# An antibody Fv against a Streptomyces recombinase-type protein

A loop phenylalanine offered the binder an aromatic surface at this site, among methionine, isoleucine and aspartate side chains. The target was a resolvase/invertase-type recombinase catalytic domain-containing protein from Streptomyces, possibly a single domain of it.

Target sequence: MKQISIARVAAADRRVRVGRYTLVDPGGDPADRLAETHTLVRRHGWQAPITTFDSTGMTDPAIRPQIARLYGAICRKEIDGIVAVSRIDISAFHSVYGDTLAAIRSRGGFLALVRSETTL

Starting Fv: VH: EVQLVQSGAEVKKPGESLKISCKGSGYTFTKYLIGWVRQMPGKGLEWMGMIEPELSYTRYSPSFQGQVTISADKSITTAYLQWSSLKASDTAMYYCARADMKHHALGYDPWGQGTLVTVSS VL: DIVMTQTPLSSPVTLGQPASISCRSSQSLLVFNGINILSWLQQRPGQPPRLLIYKASTRFSGVPDRFSGSGAGTDFTLKISRVEAEDVGVYYCMQTLQVPFTFGGGTKVEIK

A model of the two together, with the target as the first chain:
Amino acid sequence: MKQISIARVAAADRRVRVGRYTLVDPGGDPADRLAETHTLVRRHGWQAPITTFDSTGMTDPAIRPQIARLYGAICRKEIDGIVAVSRIDISAFHSVYGDTLAAIRSRGGFLALVRSETTL
Amino acid sequence: EVQLVQSGAEVKKPGESLKISCKGSGYTFTKYLIGWVRQMPGKGLEWMGMIEPELSYTRYSPSFQGQVTISADKSITTAYLQWSSLKASDTAMYYCARADMKHHALGYDPWGQGTLVTVSS
Amino acid sequence: DIVMTQTPLSSPVTLGQPASISCRSSQSLLVFNGINILSWLQQRPGQPPRLLIYKASTRFSGVPDRFSGSGAGTDFTLKISRVEAEDVGVYYCMQTLQVPFTFGGGTKVEIK
């Protein structure tokens, strides 16, 4: 399991807060994928104080400004985790995805996907 | 030694199909992107698109979207560039190049030797 | 699309003298962590392109130290401190900050 347990936040007797996130190409429309992230948020009863996206296309996650903004929000305890649709919002490569997951976890956050890690 | 070896030169007529290949060796193929670049005779470089070979996830330059198909077969560490109906204006040198997915630099290295495609009646 | 503009189009130089190539982008290539997502490529006559510089100023492995990159944001420079015969060719800047990736128009370096 590459994600921090949501149970840790629930034991703190408060609602989980997340940033909803997706990746699109420049000029692309994030609306449908962002809407899909909301289904997971509603299913769990989470709060989503931040909704954002990067429009760089298939590039290194480490250079994306909006995912970096979400890392900062995790560090400041403004959110507990990030919700994306699938791993392609992060990276299709296992090693890059794993490095990103580790970066989130090292800041005390979690990553949740609407779709399985093997689904686009 | 990390290498990209492309298929040989092609002489074709307008309307014909073509699939050219780019075989990677000396590295873990599924850890890197393969990009395709066109160079028309006497002209500069044009990025056509790229593929992530693990999931066959592609992105195209808008100028080439719908004009070519980029694909890969990870089992033989090979990427492909394909036309369903060639035009005379497709006459060019075509390069594949490996892009480093890790971290901040999509520096393209190495490059294939190129495949010259000539389309004439 | 990010437009990349190179000057000059041609740079004839005397052997052993410096060459300087400019690249300007229509949008900043600087990301929030201070890195500029700009590469320089060399294409010798009859050869495929070769990576020289990435992140605007980081020399790729095996590239001689006479090549140096500098600049930030929208203005970048490639310098060859002492041009050698093997440096003849066309030089391109390339941005990989966002899709579609784009190249400058090229600068031909030749010996006069």

Structures and effects on binding were all computational judgments, drawn from a model's assessment of the predicted interface rather than from measurement. Binder residues carry H: or L: for the heavy or light chain and are numbered sequentially along each, while target residues have no prefix.

In the starting model, the heavy chain gathered around F93 and M58, and CDR-L1 lay against I63. Each trial was made from, and compared with, the best design so far, called the template.

## CDR-H3 and the light-chain loops

Trial 1 combined H:H103R/L:V31L. The histidine had only grazed D60 and D99, while the valine rested against I63. Predicted binding was reduced, and the starting design remained the template. The variant could not be placed reliably on the target, so no contacts were available to explain the loss.

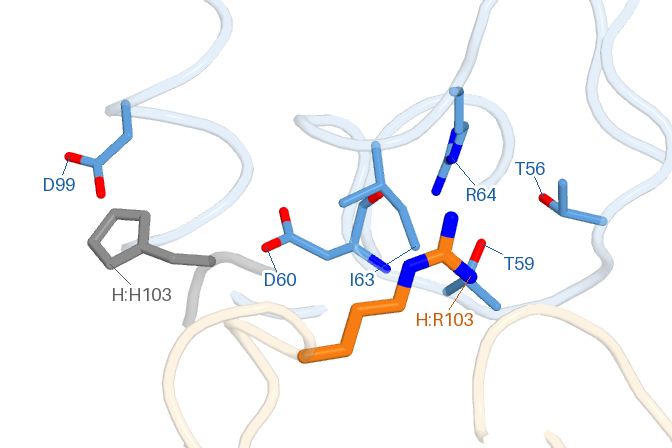
H:H103R overlaid on the template's pose, with the old side chain in gray, the new one in orange and target residues, including D60 and D99, in blue. Only one of the repeated predictions is pictured each time, with dashes for its possible hydrogen bonds; the description keeps to bonds found in a majority of the models.

In trial 2, H:H104M/L:Q98F replaced a histidine that made a backbone hydrogen bond with D60 and touched I63, and a glutamine that met P26 and T56. The pair scored below the template and was dropped. Its pose was uncertain, though either hydrophobic replacement may have suited its partly polar surroundings poorly.

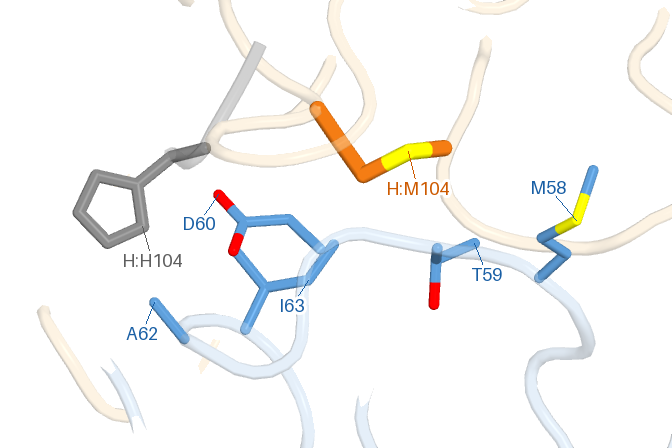
H:H104M superimposed on the template's pose near D60, A62 and I63.

Trial 3 introduced H:K102E/H:G107Y into CDR-H3. The lysine had brushed D60, S95, V96 and D99, and the glycine had no consistent target contact. These substitutions were predicted to boost binding greatly, and both entered the template. Neither new side chain steadily touched the target, but contacts appeared elsewhere: H:L33 with A92, H:L55 with T119 and H:A99 with F93. The benefit was therefore probably indirect, perhaps through the shape of the loop, and could not be assigned to either substitution alone.

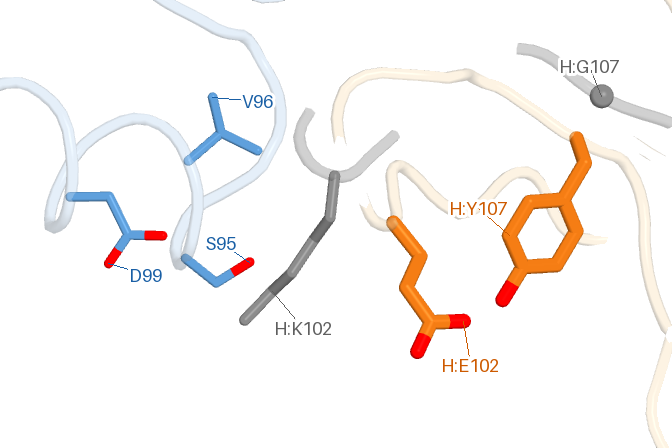
H:K102E/H:G107Y shown with S95, V96 and D99.

## CDR-H1, CDR-H2 and CDR-L1

Trial 4 tested H:L33P/L:I37R. The leucine lay against A92 and F93, whereas the isoleucine had no stable partner in this template. The variant came out far behind in the prediction. L:R37 formed a salt bridge with D60, but H:P33 kept only F93, H:Y57 lost M58 and H:H104 lost A62. Proline may have distorted CDR-H1, or arginine may have shifted the fit; a new salt bridge did not ensure a better interface.

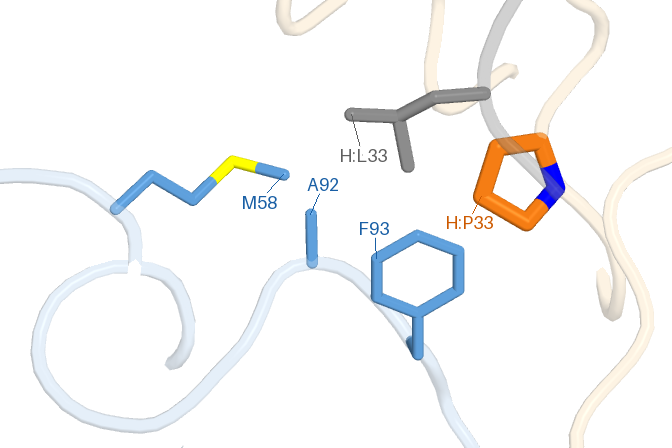
H:L33P beside M58, A92 and F93.

H:Y57P/H:R59S followed in trial 5. The tyrosine spanned M58, I88 and L120, and the arginine formed a salt bridge with D25 while touching M58. The change was predicted to impair binding and was discarded. Proline retained the tyrosine's partners, serine and the H:Y60 backbone hydrogen-bonded to D25, and H:E52 and H:L55 reached I88. These gains apparently failed to offset the loss of the aromatic ring, the salt bridge and the contact of H:A99 with F93.

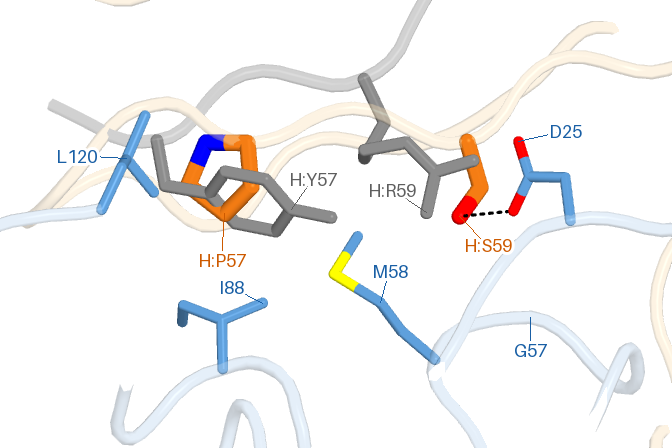
H:Y57P/H:R59S with D25, M58, I88 and L120.

Trial 6 paired H:K31H/L:F32N, changing a lysine that leaned on H94 and a phenylalanine that covered A62 and I63. Predicted binding improved, making this variant the template. H:H31 stayed against H94 and L:N32 hydrogen-bonded to the I63 backbone, although H:H104 lost A62. A small amide can satisfy an exposed backbone group as a phenyl ring cannot, which may explain the gain, but the histidine could also have contributed.

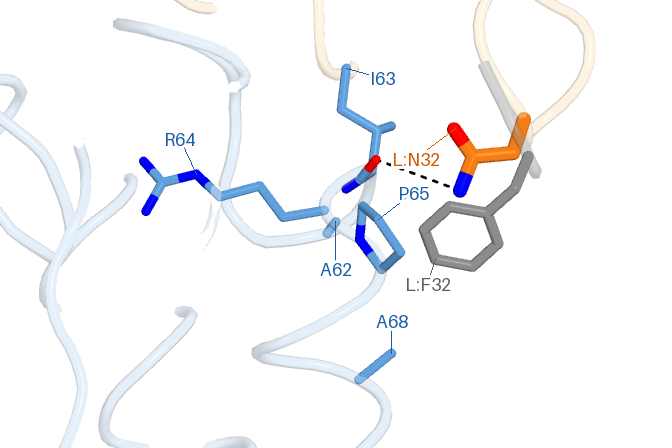
L:F32N alongside A62, I63, R64 and P65.

In trial 7 the substitutions were H:E52R/L:N33D. The glutamate formed a salt bridge with R87 and touched A92, and the asparagine sat against I63. This design scored far below the template and had no dependable pose. Repulsion was a plausible cause, since a positive side chain had replaced the negative partner of R87.

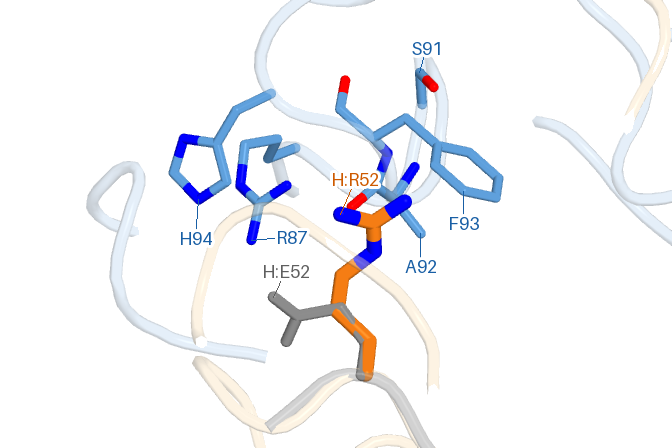
H:E52R laid onto the template's pose near R87, A92 and H94.

## The heavy-chain surface around F93

Trial 8 examined H:M101H/L:L97H. The methionine stretched across D60, F93 and V96, while the leucine only skimmed T56 and T59. The pair was predicted to diminish binding. H:H101 kept F93 and V96 and hydrogen-bonded to D60, and L:H97 made only faint contact with M58, T59 and I63. A flexible, nonpolar methionine may have fitted the F93 and V96 surface better than a polar ring.

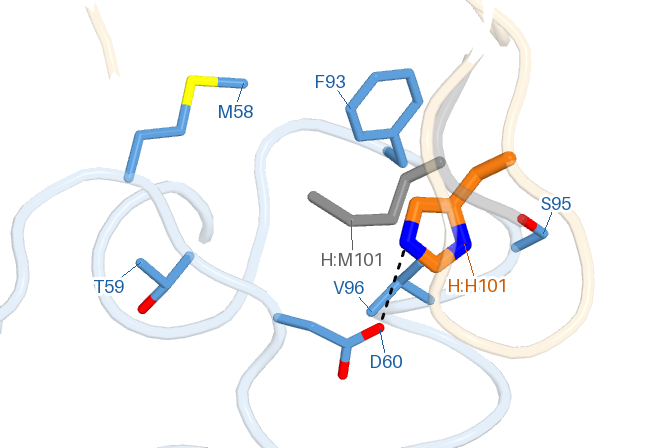
H:M101H among D60, F93 and V96.

Trial 9 made H:Y57N/H:M101W, shrinking the residue on M58, I88 and L120 and enlarging the one on D60, F93 and V96. Predicted binding fell sharply, and the template was retained. With no trustworthy pose, lost hydrophobic coverage at H:57 and crowding at H:101 remained only possible explanations.

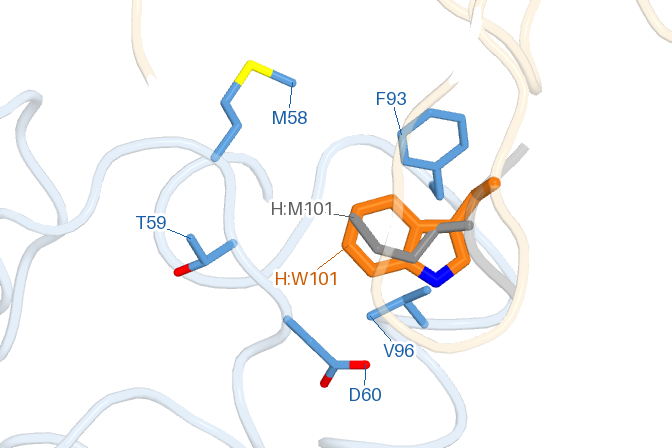
H:M101W with M58, D60, F93 and V96.

For trial 10, H:H31N/H:E52Q altered the histidine beside H94 and the glutamate that engaged R87 and A92. Predicted binding was essentially unchanged, so the template stood. H:N31 still met H94, and H:Q52 stayed on A92 and hydrogen-bonded to its backbone, while H:L55 lost T119. The new hydrogen bond may have compensated for the missing salt bridge.

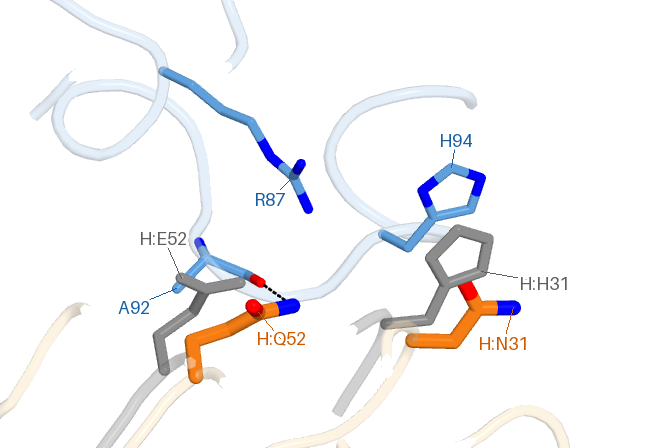
H:H31N/H:E52Q near R87, A92 and H94.

Trial 11 brought in H:S56V/H:Y57W. The serine scarcely reached L120, whereas the tyrosine covered M58, I88 and L120. The variant scored about level with the template and was not adopted. Valine remained just as peripheral, and tryptophan kept the tyrosine's partners while adding A92. This hydrophobic patch seemed to accept a larger aromatic ring without rewarding it.

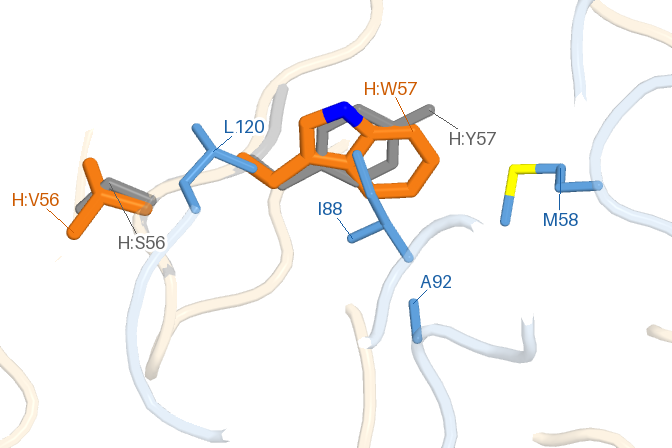
H:S56V/H:Y57W shown with M58, I88, A92 and L120.

## Contacts along D60 to I63 and R87 to V96

Trial 12 used H:H31K/H:H104P. The first histidine touched H94, and the second hydrogen-bonded to D60 while resting on it and I63. The substitutions were predicted to impair binding severely, and no reliable pose emerged. Because lysine at H:31 had been compatible with earlier templates, proline was the likelier cause: it cannot donate a hydrogen bond, and it restricts the loop's backbone.

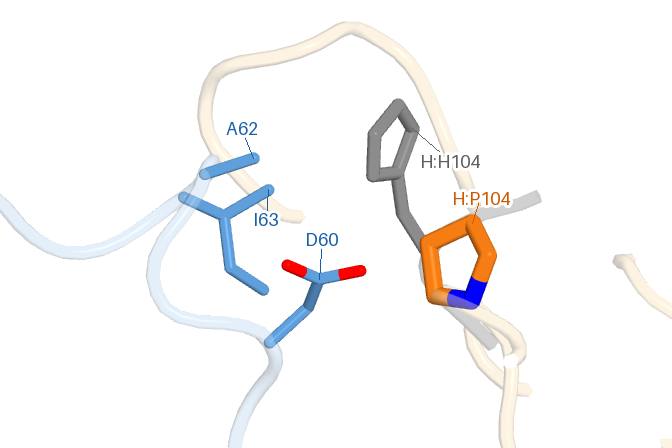
H:H104P overlaid on the template's pose beside D60, A62 and I63.

In trial 13, H:L33F/L:N33D replaced the leucine on A92 and F93 and the asparagine on I63. The prediction came out roughly even, leaving the template in place. Phenylalanine added M58 to the leucine's partners, while aspartate only grazed A62 and I63. Elsewhere, H:L55 traded T119 for A92, L:Q98 reached P26 and H:E52 lost its salt bridge, so gains and losses may have cancelled. The tolerance of L:N33D here pointed to H:E52R as the main liability in trial 7.

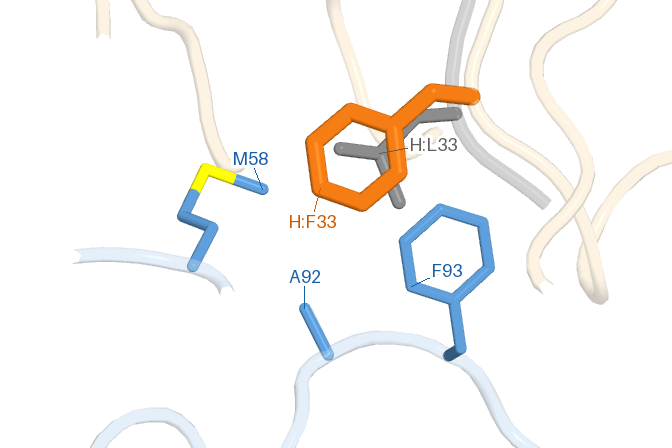
H:L33F next to M58, A92 and F93.

Trial 14 applied H:Y57L/H:M101V to the tyrosine over M58, I88 and L120 and the methionine over D60, F93 and V96. Predicted binding was greatly reduced. Leucine no longer reached M58, and valine no longer reached D60. L:N32 and L:N33 also lost their hold on I63, although H:H104 regained A62. Hydrophobic character alone was apparently insufficient, and reach probably mattered at one or both positions.

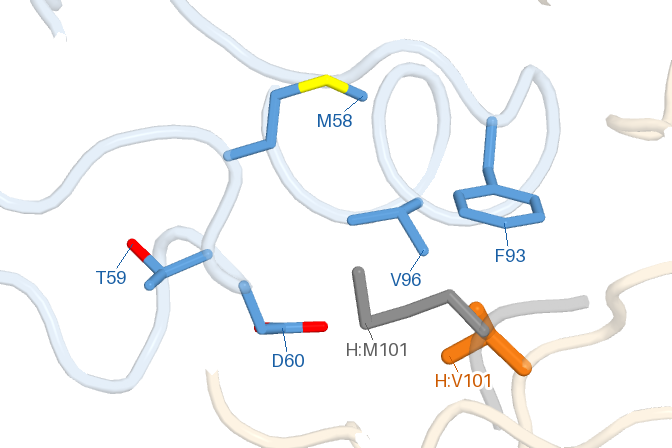
H:M101V in relation to D60, F93 and V96.

H:H31K/H:L55E made up trial 15. The histidine adjoined H94, and the leucine nestled among R87, T118, T119 and L120. This variant came out behind in the prediction. H:E55 formed a salt bridge with R87 and a hydrogen bond to H94, keeping T118 and L120, while H:K31 left H94 and only brushed F93. H:E54 gained H94 and L:Q98 gained P26. Stripping water from the new carboxylate may have cost more than its bonds returned, though the lysine could share responsibility.

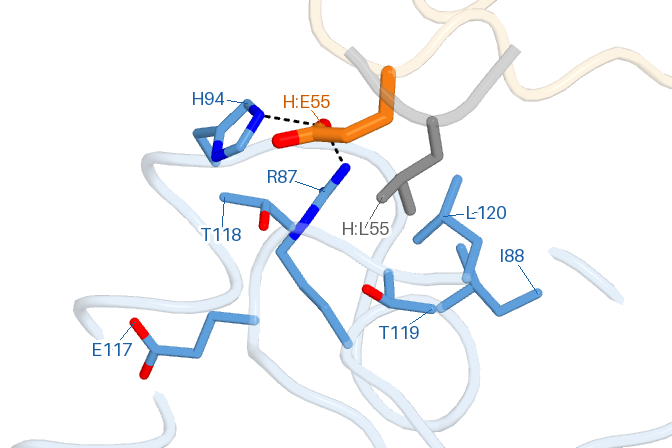
H:L55E with R87, H94, T118 and L120.

Trial 16 joined H:M101S/L:N33I, exchanging the methionine on D60, F93 and V96 and the asparagine on I63. It scored below the template and was set aside. Serine kept only F93, whereas isoleucine maintained the I63 contact and L:N32 also settled against that residue. Lost coverage of D60 and V96 was the more evident explanation.

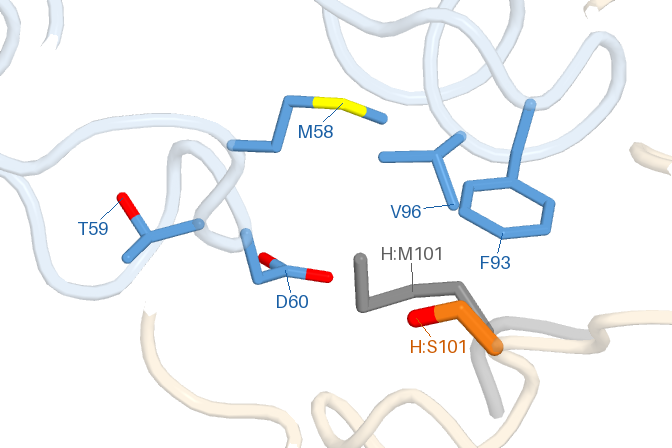
H:M101S near D60, F93 and V96.

## The whole interface

The best design was the template from trial 6, carrying H:K31H/H:K102E/H:G107Y/L:F32N. Its predicted binding was far better than that of the starting Fv, and its interface was modelled with confidence.

Final Fv: VH: EVQLVQSGAEVKKPGESLKISCKGSGYTFTHYLIGWVRQMPGKGLEWMGMIEPELSYTRYSPSFQGQVTISADKSITTAYLQWSSLKASDTAMYYCARADMEHHALYYDPWGQGTLVTVSS VL: DIVMTQTPLSSPVTLGQPASISCRSSQSLLVNNGINILSWLQQRPGQPPRLLIYKASTRFSGVPDRFSGSGAGTDFTLKISRVEAEDVGVYYCMQTLQVPFTFGGGTKVEIK

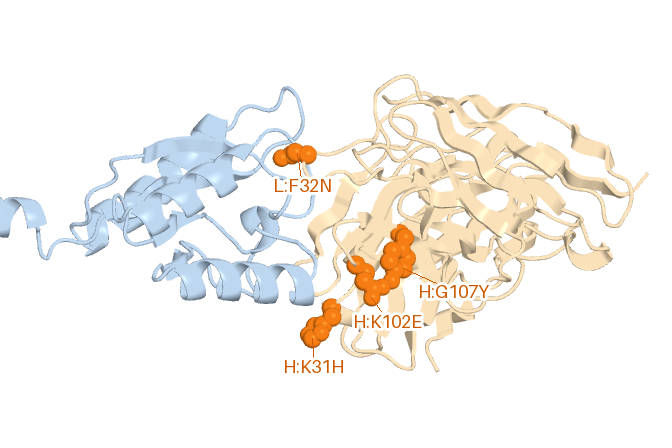
The final complex, with the target in pale blue, the binder in pale orange and side chains that differ from the start as orange spheres.

The predictions favored broad hydrophobic coverage by the heavy chain. H:L33, H:A99, H:M101 and H:L106 surrounded F93, while H:M50, H:L55 and H:Y57 between them covered M58, I88 and L120. The preferred side chains were a long, flexible methionine at H:101, an aromatic ring at H:57, leucine or phenylalanine at H:33 and leucine at H:55.

Around this core, the predictions favored matched polar partners: H:R59 for D25, H:H104 for D60, L:N32 for the I63 backbone, and glutamate or glutamine at H:52 near R87 and A92. Histidine or asparagine at H:31 suited H94, and H:E102 with H:Y107 was worth keeping despite having no steady target contact.

Because substitutions came in pairs, each single-position preference remained an inference. The changes to avoid, as far as the predictions showed, were proline at H:33, H:57 or H:104, smaller side chains at H:57 or H:101, a ring at H:101, and a positive charge at H:52 facing R87.